# Minibinder design against a Nitrospira phosphotransferase

The target was a phosphotransferase from Nitrospira, or possibly one domain of it.

Target sequence: MLNKDELGELLPHAGAMRLLDCVERWDHEAIRCRTRSHRDPANPLRHGERLDAVVGLEYAAQAVGVHMGLLAGRPLAGKSIGVVGGLRDVIFEADRLDDCLEDLTIDAARLFGDDRSSLYRFALSSGGRKVLSGRLSIFLESEPAWRTRAR

Starting binder: GSSFDFDFVDFDEEGFDYENILEKQYRILSKNPDPEFRGNFRKDFYNLFIESQNDPSMTVKELQKKADEILEKYE

Backbone model:
Amino acid sequence: MLNKDELGELLPHAGAMRLLDCVERWDHEAIRCRTRSHRDPANPLRHGERLDAVVGLEYAAQAVGVHMGLLAGRPLAGKSIGVVGGLRDVIFEADRLDDCLEDLTIDAARLFGDDRSSLYRFALSSGGRKVLSGRLSIFLESEPAWRTRAR
Amino acid sequence: GSSFDFDFVDFDEEGFDYENILEKQYRILSKNPDPEFRGNFRKDFYNLFIESQNDPSMTVKELQKKADEILEKYE
């Protein structure tokens, strides 16, 4: 289990934009994170009182980023920039996350890839009910390729 | 190679330049560290990807155009 401070060392996000509270478990293939930040009025991705279900994809992306950092054996914080390159088979079972009264659980399982780019299957749930599931691809760059290309 | 090239390579047909789109996303994100800005930018791309998933008639050219519109909005 990793607490929020240990998570902060793995992700470049700061303050309320660190959406995950802890890592409950992980191994080489998968990670489970938990959070209550979807109920936090200070969540920076809210529009008014509503936290749209699409924000669940950012929760999934952060969980994947944490898992990739754990697999790499080093923090991804600082100069790393994660970009979701695509989504497939995304199914929403809820319209908004702020209505999920129980903690969010984020499960992500690595299907393919390496420490720079990977495809993951993910699922979010609250109180045992499915909220959102799908597959996403993520790319991590410590320095963007357009900056490091030979001139 | 990139793992992105396998199941998502329909973006890679006929010269759709997903690497150009990713590169521009990196540039926009790296220039503005504000979490709300970054979050809203990412949400717009999440919504585009969902729209693409749900519309089998959307062509690569239409997807490229919509992605470019998002990039322009945040530049």

All structures and binding outcomes described here were computed predictions, not measurements.

## The N-terminal loop and helix 1

The first candidate, p.Asp7Glu in the binder's N-terminal loop, scored about level with the starting design and was not kept. Aspartate had formed a salt bridge with target Arg135, whereas the longer glutamate only grazed target Arg88 and Leu119. That bridge therefore seemed dispensable.

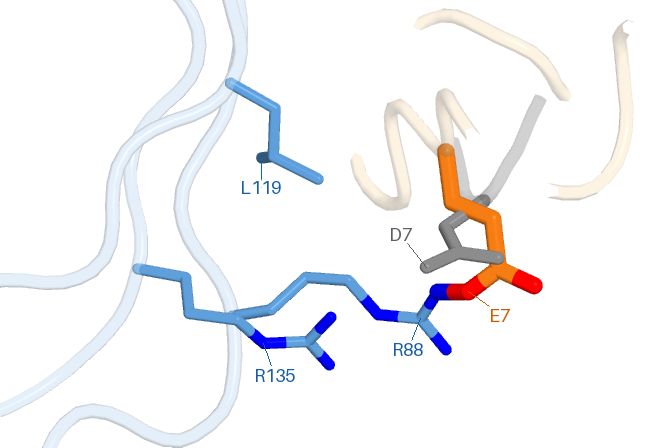
Mutation p.Asp7Glu, with the old side chain in gray, the new one in orange, and target Arg88, Leu119 and Arg135 in blue. Each close-up shows one of several predicted models, with close polar atoms joined by dashes; the description keeps to bonds found in a majority of the models.

In the same loop, p.Ser3Asn made no appreciable difference and was set aside. Neither small polar side chain held a steady contact with the target.

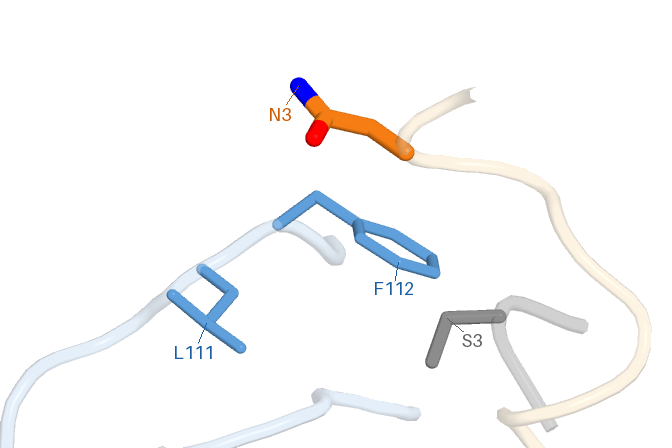
Mutation p.Ser3Asn near target Leu111 and Phe112, with the old binder overlaid on the new pose.

Mutation p.Glu23Asp, in binder helix 1, also left the score about the same. Glutamate had brushed target Ala145 and Trp146, while the shorter aspartate formed a salt bridge with target Arg147. The new charge pair brought no evident benefit, and the starting design stayed.

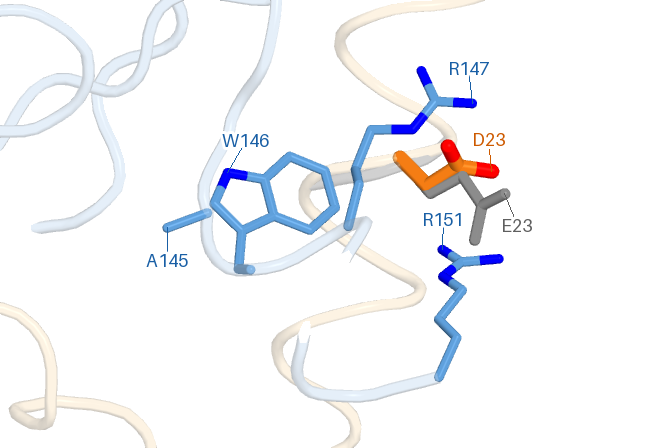
Mutation p.Glu23Asp with target Ala145, Trp146, Arg147 and Arg151.

Back in the loop, p.Phe8Val was inferior by the score. The ring had rested against target strand residues Gly86, Leu87, Arg88, Leu119 and Ser137, but valine only just reached Arg88. A short, β-branched side chain may have suited this loop poorly, although the lost contacts were not necessarily the cause.

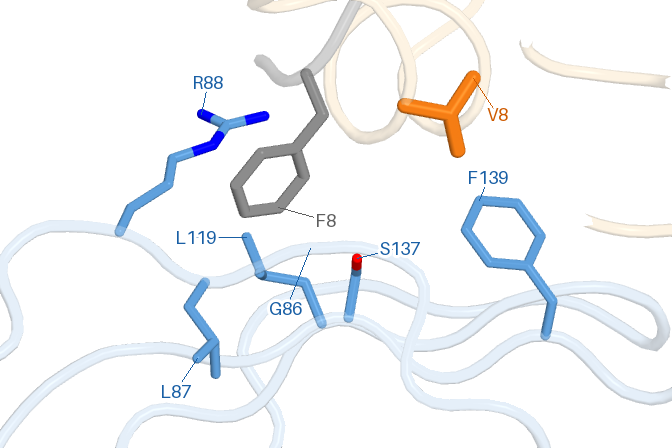
Mutation p.Phe8Val with target Gly86, Leu87, Arg88, Leu119 and Ser137.

The candidate carrying p.Ser30Arg in helix 1 was superior by the score and became the best design so far. Serine had only skimmed target Ile81 and Trp146. Arginine lay against Ile81 and formed a salt bridge with target Glu141, so its long aliphatic stem and positive tip probably suited this mixed surface. The gain came even though binder Glu23 now sat near the like charge of Glu141, and binder Leu22 and Gln25 lost contact with target Val83.

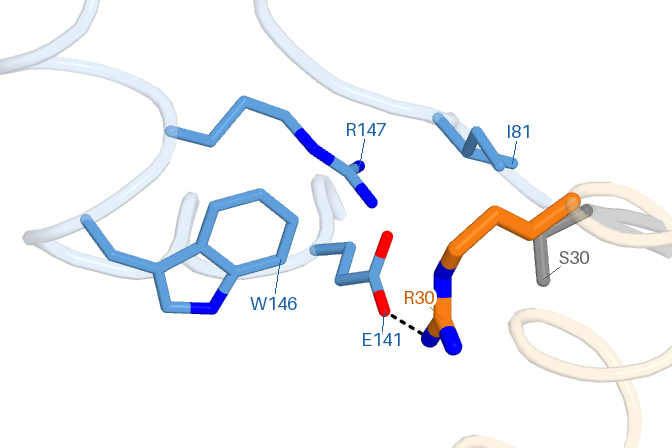
Mutation p.Ser30Arg with target Ile81, Glu141, Trp146 and Arg147.

## The target strand and neighbouring Ile81

With Arg30 in place, p.Phe49Tyr in binder helix 2 roughly matched the best design so far and was not adopted. Phenylalanine had covered target Val84, Gly85 and Leu87, and tyrosine gave up Val84. Elsewhere, binder Tyr18 gained a hydrogen bond to the Gly85 backbone, so gains and losses may have balanced.

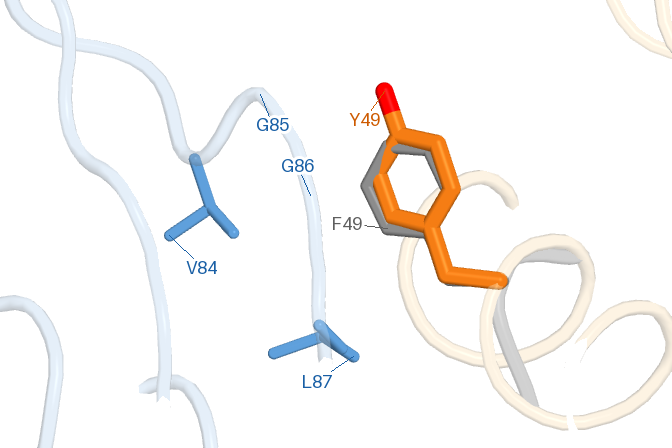
Mutation p.Phe49Tyr with target Val84, Gly85, Gly86 and Leu87.

In helix 1, p.Tyr26Met produced no real change in the score, and tyrosine stayed. Methionine preserved the ring's contacts with target Ile81, Val83, Leu140 and Glu141 and added Phe139. A flexible hydrophobic chain could apparently stand in for an aromatic one.

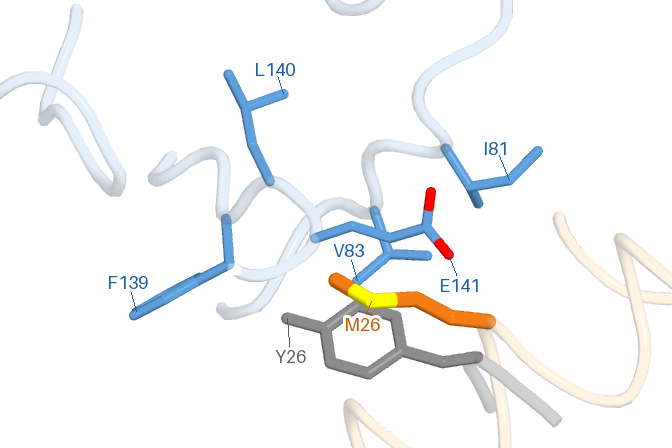
Mutation p.Tyr26Met with target Ile81, Val83, Phe139, Leu140 and Glu141.

At the same position, p.Tyr26Lys proved inferior by the score. Of tyrosine's target partners, lysine retained only Val83, and new contacts from binder Tyr18, Leu22 and Gln25 did not compensate. Since lysine is long and flexible like methionine, its charge was the likelier problem on this largely nonpolar patch.

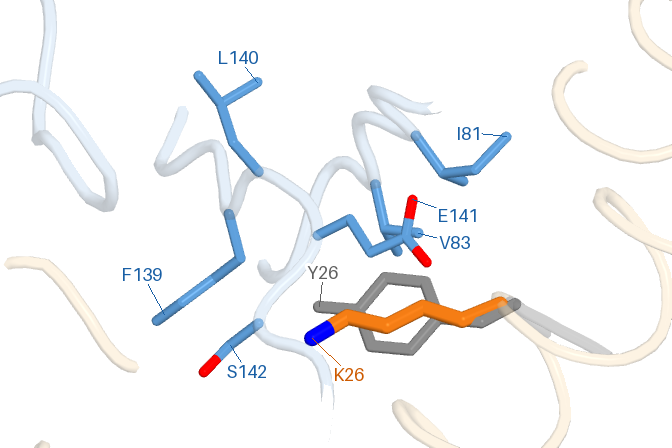
Mutation p.Tyr26Lys with target Ile81, Val83 and Phe139 through Ser142.

One helical turn along, p.Leu29Lys was far inferior to the best design so far by the score. Leucine had nestled against target Ile81, which lysine scarcely met. The pose shifted, and binder Arg42 traded its hydrogen bond to the backbone of target Gly82 for a salt bridge with target Glu58. The hydrophobic contact at Ile81 probably helped to hold the binder in register.

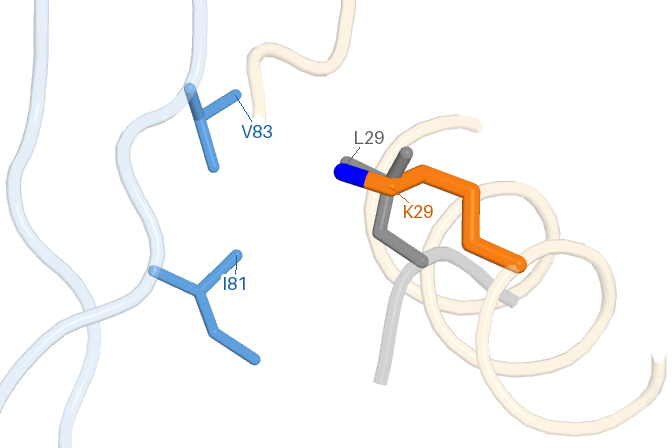
Mutation p.Leu29Lys with target Ile81 and Val83.

## The contact face of helix 2

By the score, p.Lys43Leu in helix 2 was superior, and it joined Arg30 in the best design so far. Lysine had hydrogen-bonded to target His47 and leaned on target Val54. Leucine instead settled among target Leu45, Val54 and Val55, suggesting that fitting this hydrophobic cluster was worth more than the polar bond. In helix 1, binder Tyr18 gained contact with target Phe139, and binder Tyr26 formed a hydrogen bond to that residue's backbone.

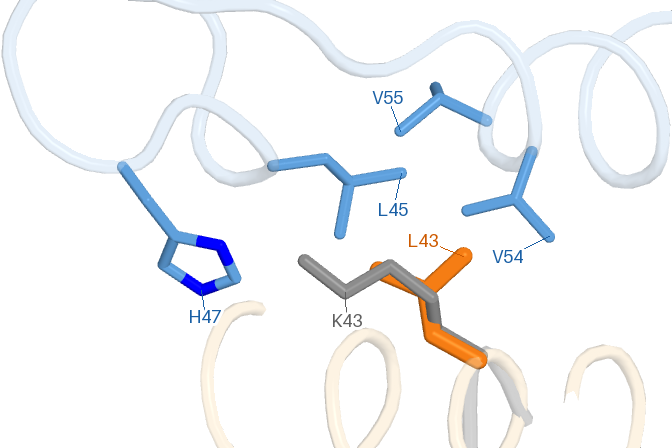
Mutation p.Lys43Leu with target Leu45, His47, Val54 and Val55.

Tried again on this new background, p.Phe49Tyr was once more about neutral and was left out. Tyrosine kept target Gly85 and Leu87 but lost Val84 and Gly86, while binder Asp7 gained a salt bridge with target Arg135. The added hydroxyl offered no clear advantage in either setting.

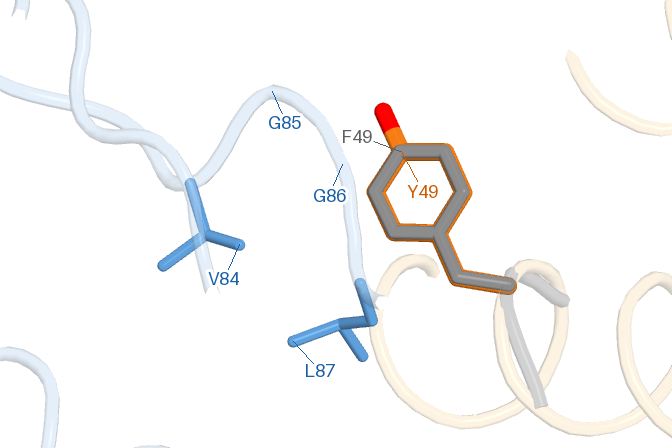
Mutation p.Phe49Tyr beside target Val84 through Leu87.

Further along helix 2, p.Gln53Lys gave a candidate inferior by the score. Glutamine had lain against target Asp89 and Val90 and hydrogen-bonded to the backbone of each, whereas lysine kept only the bond to Val90. An amide can both donate and accept hydrogen bonds, which probably suited this exposed backbone better than an ammonium group that only donates. Binder Tyr26 also lost its bond to target Phe139.

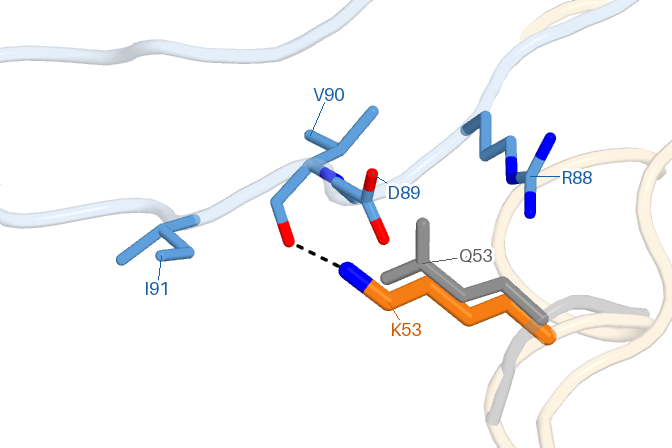
Mutation p.Gln53Lys with target Arg88, Asp89, Val90 and Ile91.

## Across the target's strands and adjoining surfaces

Mutation p.Tyr26Pro in helix 1 was inferior by the score. Proline still met target Ile81, Val83 and Glu141, but lost the contact with Leu140 and the hydrogen bond to Phe139. Binder Phe8 also came away from target Gly86, Leu87 and Arg88. Proline is short and lacks a backbone amide hydrogen, so it may have both covered the patch less well and disturbed the helix.

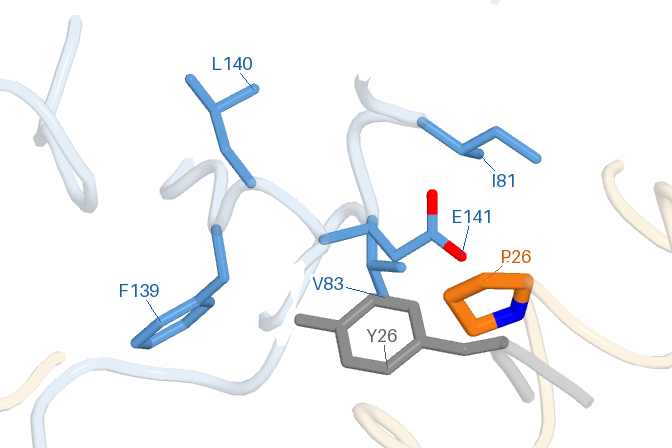
Mutation p.Tyr26Pro with target Ile81, Val83, Phe139, Leu140 and Glu141.

In helix 2, p.Ile50Leu came out about even with the best design so far and did not replace it. Both isomers touched target Leu57, Leu87, Val90 and Phe92, so this hydrophobic site seemed tolerant of either branching pattern. Binder Tyr26 lost its hydrogen bond to target Phe139 here too, without evident cost.

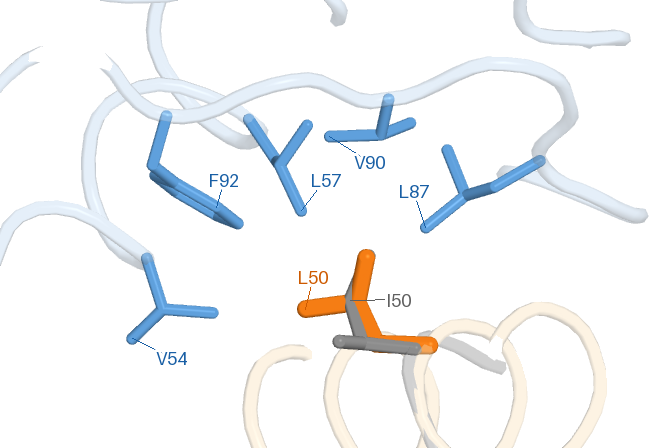
Mutation p.Ile50Leu with target Val54, Leu57, Leu87, Val90 and Phe92.

The loop mutation p.Phe8His left the score essentially unchanged and was not retained. Phenylalanine had spanned target Gly86 to Arg88, Leu119 and Arg135 to Ser137, yet histidine made no lasting contact. Binder Phe4 gained a contact with target Phe139, which may have compensated. The contacts at position 8 did not explain why histidine was tolerated when valine was not.

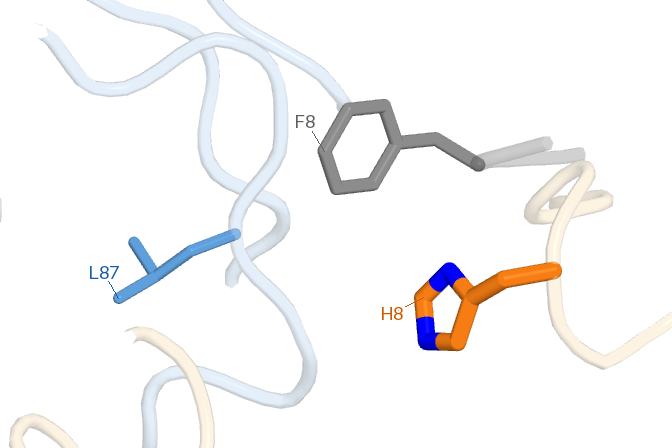
Mutation p.Phe8His near target Leu87, with the old binder overlaid on the new pose.

With p.Leu43Trp in helix 2, the candidate was far inferior by the score. Tryptophan kept target Val54 but left Leu45 and Val55 for the polar target residues His47 and Asp52. The indole was probably too bulky for the cluster that had accommodated leucine.

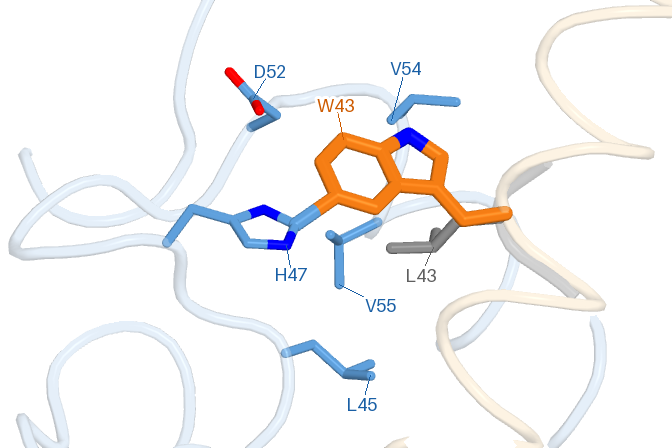
Mutation p.Leu43Trp with target Leu45, His47, Asp52, Val54 and Val55.

## The whole interface

The best design overall carried p.Ser30Arg and p.Lys43Leu. It was far superior to the start by the score, and its interface was predicted with confidence.

Final binder: GSSFDFDFVDFDEEGFDYENILEKQYRILRKNPDPEFRGNFRLDFYNLFIESQNDPSMTVKELQKKADEILEKYE

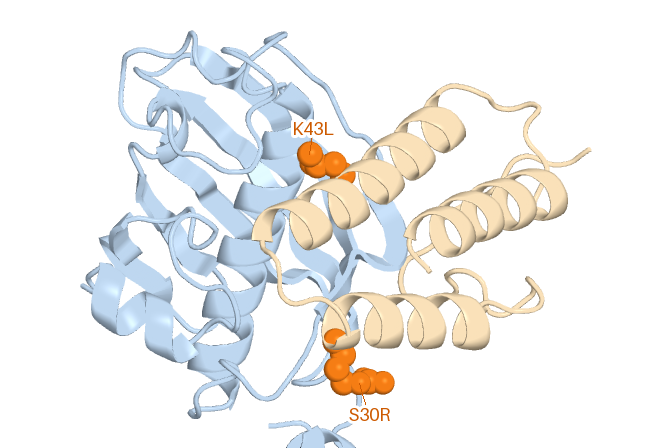
The final complex, with the target in pale blue, the binder in pale orange, and binder Arg30 and Leu43 as orange spheres.

On binder helix 1, the predictions favored a sizeable uncharged side chain, tyrosine or methionine, at position 26 and leucine at 29, both against target Ile81. Arginine at 30 extended that contact and paired with target Glu141.

On helix 2, they favored leucine at 43 for the cluster of target Leu45, Val54 and Val55, and glutamine at 53 for the backbone of target Asp89 and Val90. Phenylalanine or tyrosine served at 49, and isoleucine or leucine at 50. Binder Arg42 and Tyr46 hydrogen-bonded to target Gly82 and Glu58, respectively, but were never varied.

The predictions disfavored lysine at binder positions 26, 29 and 53, proline at 26, valine at 8 and tryptophan at 43. Overall, they favored nonpolar side chains sized to each hydrophobic patch, with polar groups placed where the target offered a matching partner.